The nanobody covered a patch of strands and loops on a CENP-V/GFA domain-containing protein from Pseudomonadota. The patch offered an exposed stretch of backbone, acidic side chains and a proline-containing loop. All structures here were computed, and every effect on binding was a judgment of a modelled interface, not a measurement.

Target: MSTSYSGGCACGAVRYNVSGEPVAMVDCQCRQCQRESGTGHQSHMVFMAAEVEIHGSTSAWEMTGDGGTLKRPAFCPTCGSPVFMTFPATPDIFILRPASLDQPEHYKPTLVTWTEAAQAWDHVDPTAASFPRMPPAG

Starting nanobody, numbered sequentially rather than by an antibody scheme: QVQLVESGGGLVQAGGSLRLSCAASGFTISRKPMYWYRQAPGKEREWVAAILSSDSSTEYADSVKGRFTISRDNAKNTVYLQMNSLKPEDTAVYYCYVNLRRAYWGQGTQVTVSA

This is the structural model for those sequences.
């Protein structure tokens, strides 16, 4: 009934356990996500209701998404690995960075956003639903 | 079951201090992200502070940075918000929040800061 996802940063200083069900798995090719991830997209394993435990210290910074939404990407201050992202205005949302999972094969993206910003060298799954920008709400 | 109970609110003059408490029952707070939010009359609820991990990683909204301090006492299963240099714009109901596969909010405690 309950699914649990464990992971952490590359150096081991930050570890987490997240109990819940992901509601979406999305790769975003926007320039913000490129810069935050250090490659052609950022991956989002999205939870709307999760029980989270975190070991170690994270650092975070604030950025504003296209719709004005305040986001706080978190990373290990020792090794720099991105681990998760939170939204102060919407505390139910918790986003794991799938590369930080102990079992990254659980990440199966079905959606790609901001394809109009994609770099030619960034090849995402062609079977995923894709949008030039964000998909329409609702 | 799971319950969050805030206390420590009250009336205080600008420049004063208050310490809010959020006593948790039905779960242990250690290592779990815990949050304070506030809501002024006629306004949307806004985030104030977070304490994320067992080693007390803390985050603050810009409007309270340097004035407010979030902390926790795992032995008492309680989260605190120390509020210093209070301003009239800090007047609000303050809520404690945790996500344990569903959202849990406390009942809130009123803070009123008079000029």
């Amino acid at each position: 009934m309950s699914t649990s996802y464990s992971g952490g940063c590359a150096c081991g200083a930050v570890r987490y356990n997240v109990s819940g069900e992901p509601v979406a798995m999305v790769d975003c090719q926007c320039r913000q996500c490129q810069r935050e991830s250090g490659t052609g997209h950022q991956s989002h394993m999205v939870f709307m209701a999760a029980e989270v435990e975190i070991h170690g210290s994270t650092s975070a910074w604030e950025m504003t998404g296209d719709g004005g939404t305040l986001k706080r990407p978190a990373f290990c201050p020792t090794c720099g690995s991105p681990v998760f992202m939170t939204f102060p205005a919407t505390p139910d949302i918790f986003i794991l960075r799938p590369a930080s999972l102990d079992q990254p094969e659980h990440y199966k993206p079905t959606l790609v956003t901001w394809t109009e910003a994609a770099q030619a060298w960034d090849h995402v799954d062609p079977t995923a639903a894709s949008f030039p920008r964000m998909p329409p709400a609702g | 079951q799971v319950q969050l109970v805030e206390s420590g609110g009250g009336l205080v003059q600008a420049g004063g201090s208050l310490r809010l408490s959020c006593a948790a029952s039905g779960f242990t707070i250690s290592r779990k992200p815990m949050y304070w939010y506030r809501q002024a009359p006629g306004k949307e609820r806004e985030w104030v502070a977070a304490i994320l991990s067992s080693d007390s990683s803390t985050e603050y909204a810009d409007s309270v940075k340097g004035r407010f301090t979030i902390s926790r006492d795992n032995a008492k299963n309680t989260v605190y918000l120390q509020m210093n240099s209070l301003k009239p714009e800090d007047t609000a109901v303050y809520y404690c929040y945790v996500n344990l596969r569903r959202a849990y909010w406390g009942q809130g405690t009123q803070v009123t800061v008079s000029a």

CDR1 lay along target Glu51 to His55, with CDR2 reaching on to Thr58 and Arg72. CDR3 and the framework covered target Ala49 and the loop from Pro88 to Asp92. Each candidate was made from the incumbent, the best design so far, and compared with it.

## Candidate 1: A103S

Binder Ala103, in CDR3, only grazed target Asp92. With A103S, the nanobody was predicted to bind more strongly, and it became the incumbent. Serine still only brushed Asp92, but binder Asn99 gained a hydrogen bond to that residue's backbone, suggesting an indirect benefit through the loop.

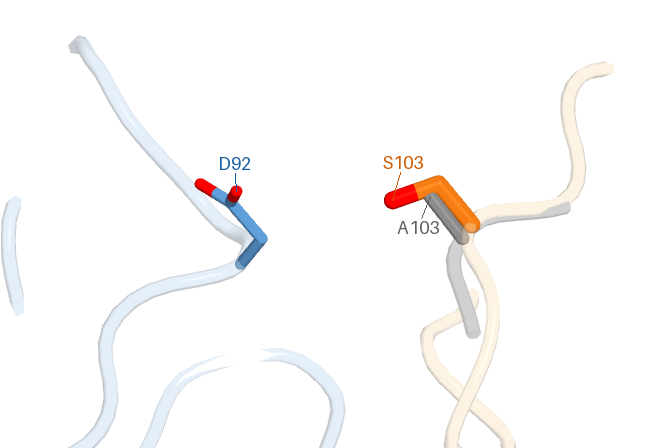
A103S beside target Asp92, with the old side chain gray, the new one orange and target residues blue. The close-ups each come from a single predicted structure, whose polar contacts are dashed; the description keeps to bonds found in a majority of the models.

## Candidate 2: R101V

Binder Arg101, in CDR3, hydrogen-bonded to target Ser2 and the backbone of Ser19. The computed verdict on R101V was strongly destabilizing for binding, and the incumbent stayed. No reliable pose emerged, plausibly because valine lacks arginine's reach and hydrogen-bond donors.

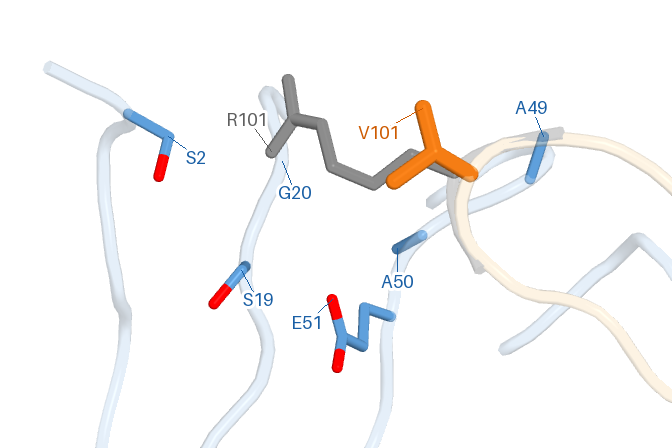
R101V near target Ser2, Ser19, Ala49 and Glu51.

## Candidate 3: S57Q

Binder Ser57, in CDR2, hydrogen-bonded to the backbone of target Thr58. When S57Q was introduced, predicted binding was greatly weakened, and the replacement was dropped. The nanobody could not be placed with confidence. Glutamine can also donate hydrogen bonds, but may have been too long for this close approach.

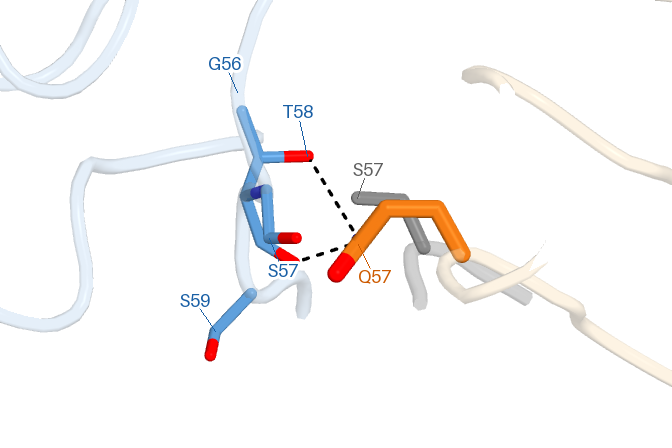
S57Q beside target Gly56 to Ser59.

## Candidate 4: L52I

Binder Leu52, in CDR2, packed against target Phe84. L52I yielded a binder predicted to be about equivalent to the incumbent, which was retained. Isoleucine only skimmed target Ile54, Thr58 and Phe84, and binder Arg31 lost a hydrogen bond to target His55. New bonds from binder Ser54 and Tyr97 to the backbones of target Ile54 and Pro91, respectively, may have compensated.

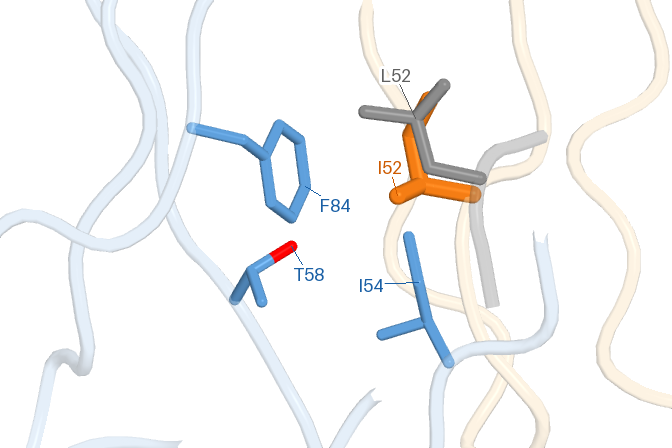
L52I among target Ile54, Thr58 and Phe84.

## Candidate 5: S53N + S56T

In CDR2, binder Ser53 rested on target Ile54 and hydrogen-bonded to the backbone of Gly56, while binder Ser56 bonded to target Ser57. Once S53N + S56T was introduced, the nanobody became a much weaker binder in the model, and the pair was discarded. Both positions kept their contacts, and asparagine added a bond to the Ile54 backbone, although binder Asn99 lost its bond to target Asp92. These contacts did not readily explain so large a drop.

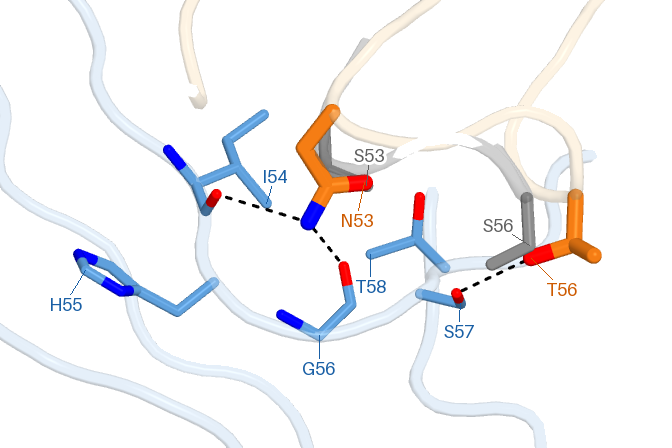
S53N + S56T along target Ile54 to Thr58.

## Candidate 6: R101Y

Binder Arg101 still linked target Ser2 and Ser19. With R101Y, the nanobody was expected to bind far less strongly, so arginine stayed. No convincing pose was found. As both valine and tyrosine fared poorly, arginine's charge or flexible reach probably mattered more than bulk.

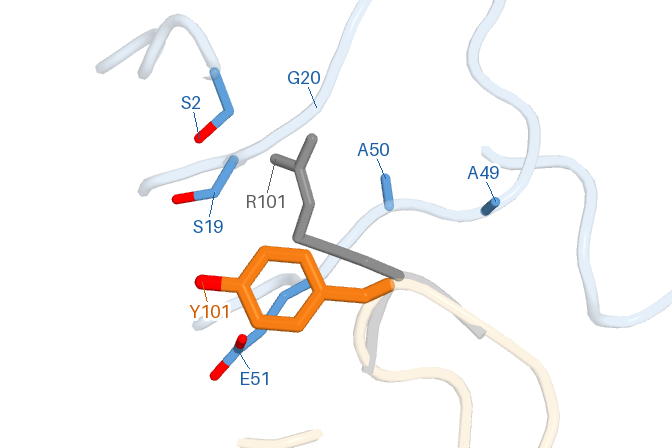
R101Y laid onto the earlier design's pose, near target Ser2, Ser19 and Glu51.

## Candidate 7: S57L + R101L

These replacements removed the binder side chains that bonded to target Thr58 and to Ser2 and Ser19, respectively. The predicted verdict was strongly destabilizing, and neither was kept. The complex had no dependable pose. Leucine cannot supply those polar contacts, though the loss could not be assigned to one position.

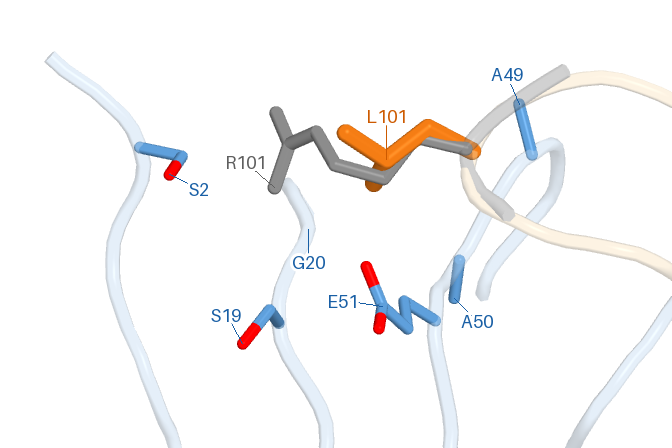
R101L laid onto the earlier design's pose, near target Ser2, Ser19 and Glu51.

## Candidate 8: D55G + N99A

Binder Asp55, in CDR2, had no persistent target contact, while Asn99, in CDR3, bonded to the backbone of target Asp92. When D55G + N99A was introduced, predicted binding improved, giving a new incumbent.

Gly55 likewise made no lasting contact, and Ala99 packed against target Ala49. Binder Arg31 gained a salt bridge to target Glu53, binder Tyr97 packed against Asp92, and binder Arg101 formed a backbone-to-backbone bond with Ala49. Removing a negative charge may have suited this acidic patch, and alanine may have let CDR3 settle closer, but neither replacement was tested alone.

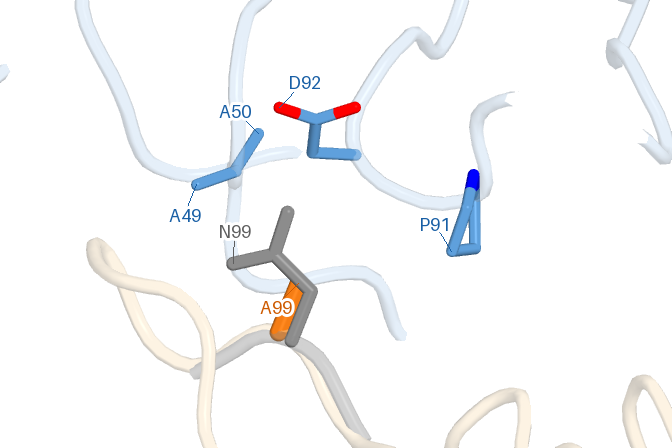
N99A among target Ala49, Ala50, Pro91 and Asp92.

## Candidate 9: R31S

Binder Arg31, in CDR1, formed a salt bridge with target Glu53, paired backbones with Ile54, and both packed against and hydrogen-bonded to His55. R31S yielded a far looser binder by prediction and was set aside. Its placement was uncertain. Serine could in principle keep the backbone bond, so the missing charge and length were the likelier causes.

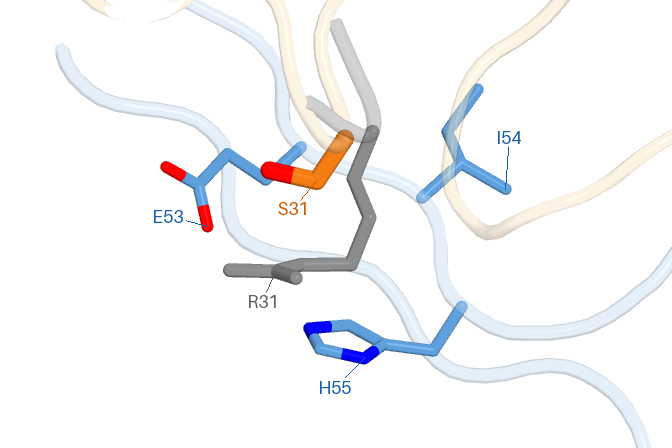
R31S laid onto the earlier design's pose, beside target Glu53, Ile54 and His55.

## Candidate 10: Y35L

Binder Tyr35, in CDR1, made only glancing contact with target Thr86 and Pro91. Once Y35L was introduced, the nanobody became a much weaker predicted binder, and tyrosine was retained. No trustworthy pose resulted. Such light contacts did not account for this, though tyrosine may have supported the binding face itself.

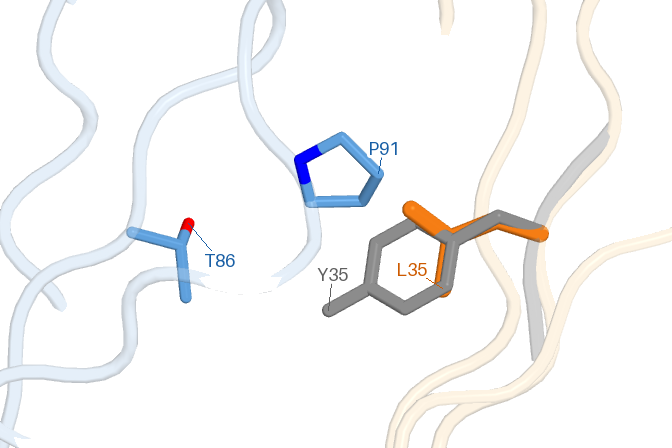
Y35L laid onto the earlier design's pose, near target Thr86 and Pro91.

## Candidate 11: S57H + S103N

Binder Ser57 bonded to the backbone of target Thr58, and binder Ser103 brushed target Ala49 and Asp92. With S57H + S103N, the nanobody was predicted to bind far less strongly, and the incumbent stood. The model gave no firm pose. A larger residue at binder position 57 again accompanied a loss, although Asn103 may have contributed.

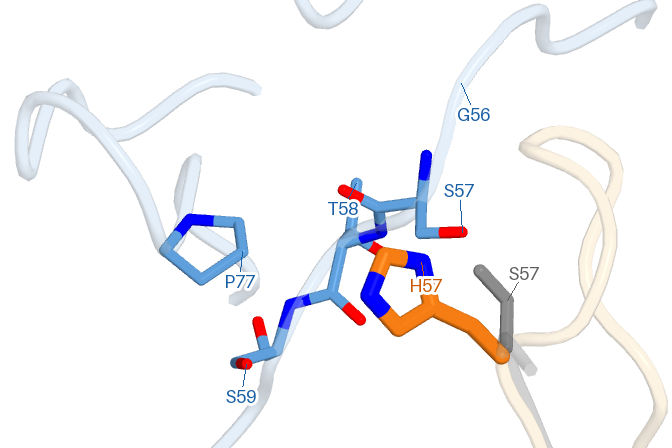
S57H laid onto the earlier design's pose, near target Gly56 to Ser59 and Pro77.

## Candidate 12: R31L + L52D

Binder Arg31 engaged target Glu53 to His55, and binder Leu52 leaned on target Phe84. The computed verdict on R31L + L52D was strongly destabilizing, so the pair was dropped.

Leu31 kept the backbone bond and packed against Glu53 and His55, but offered no salt bridge. Asp52 left Phe84 and barely reached target Gly56 to Thr58, while binder Ser53 switched its backbone partner from target Gly56 to Ile54. Losing either the charge pair or the hydrophobic contact could have been responsible.

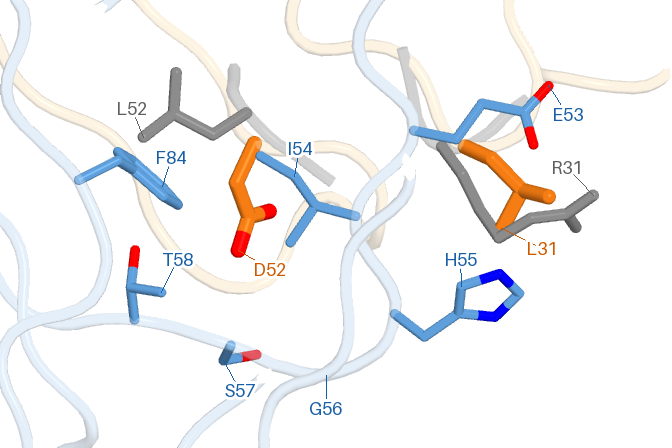
R31L + L52D near target Glu53 to Thr58 and Phe84.

## Candidate 13: Y35F + L100H

Binder Tyr35 grazed target Thr86 and Pro91, while Leu100, in CDR3, packed against target Glu51. When Y35F + L100H was introduced, modelled binding was greatly weakened, and neither replacement was kept.

Phe35 had no stable target contact. His100 kept the packing and added a hydrogen bond to Glu51, but binder Lys32 lost its packing and salt bridge there, and binder Ser56 lost its bond to target Ser57. Histidine may have displaced lysine, or the missing tyrosine hydroxyl may have mattered.

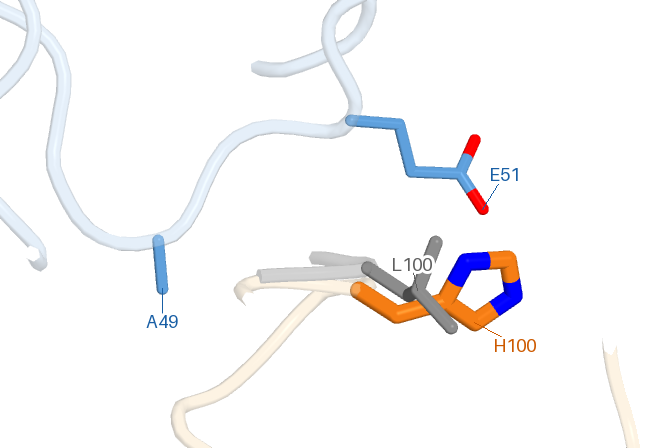
L100H beside target Ala49 and Glu51.

## Candidate 14: S53F + Y97W

Binder Ser53 contacted target Ile54 and Gly56, while Tyr97, in CDR3, lay against target Pro91 and Asp92. S53F + Y97W yielded a far looser predicted binder and was not carried forward. No credible pose was obtained, and either larger side chain could have crowded the interface.

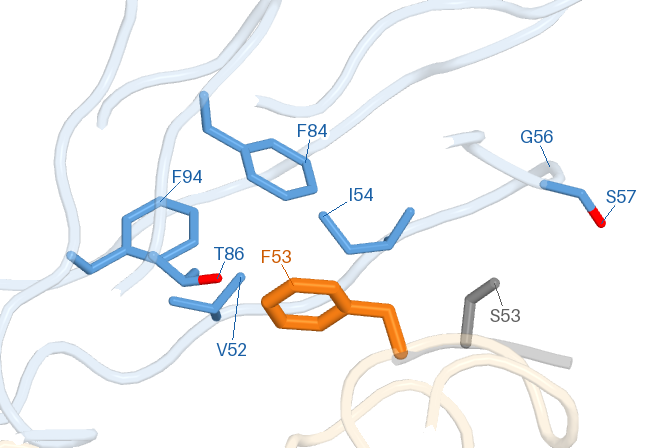
S53F amid target Val52, Ile54, Gly56, Phe84 and Phe94.

## Candidate 15: S53G

Binder Ser53 still rested on target Ile54 and bonded to the backbone of Gly56. Once S53G was introduced, the nanobody became a tighter binder by prediction and the new incumbent.

Glycine only grazed Ile54, and binder Arg31 gained packing against target Glu53 while losing its hydrogen bond to His55. In this design, binder Ser54 and Gly55 paired backbones with target Ile54 and Gly56, respectively. Removing the side chain may have let CDR2 fit the target backbone better, consistent with the losses in both candidates that enlarged this position.

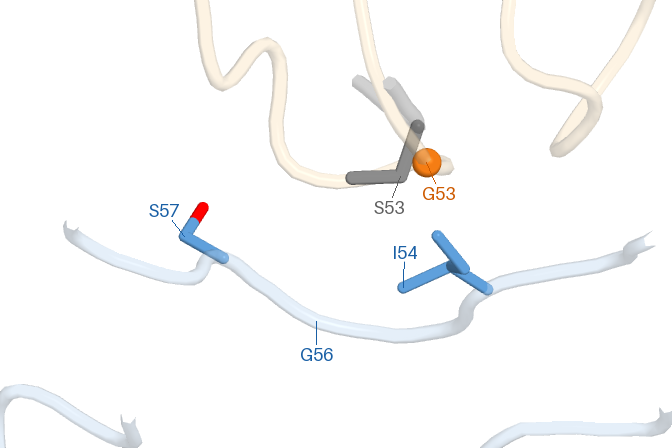
S53G beside target Ile54, Gly56 and Ser57.

## What the predictions favored

The best design carried S53G + D55G + N99A + A103S. It had a confidently modelled interface and was predicted to bind far better than the starting nanobody.

Final nanobody: QVQLVESGGGLVQAGGSLRLSCAASGFTISRKPMYWYRQAPGKEREWVAAILGSGSSTEYADSVKGRFTISRDNAKNTVYLQMNSLKPEDTAVYYCYVALRRSYWGQGTQVTVSA

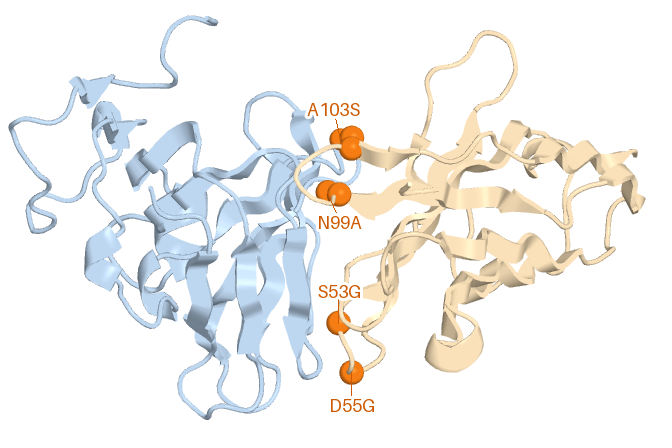
The final complex, with the target pale blue, the binder pale orange and side chains that differ from the start as orange spheres.

The predictions favored positive charge facing target Glu51 and Glu53, supplied by binder Lys32 and Arg31. They also favored keeping binder Arg101, although its only final contact was through its backbone to target Ala49. Binder Glu59 paired with target Arg72 but was never varied.

Hydrophobic contacts came from binder Leu52 against target Phe84, where isoleucine was tolerated, and Leu100 against target Glu51. Binder Tyr37, Trp47, Tyr97 and Trp105 covered the loop containing target Pro88 and Pro91.

Small binder residues were favored near the target backbone: glycine at 53, serine at 57 and 103, and Gly55 with Ala99 as a pair. The changes to avoid, on these predictions, were enlarging binder position 53 or 57, removing either Arg31 or Arg101, and replacing Tyr35 despite its light contact.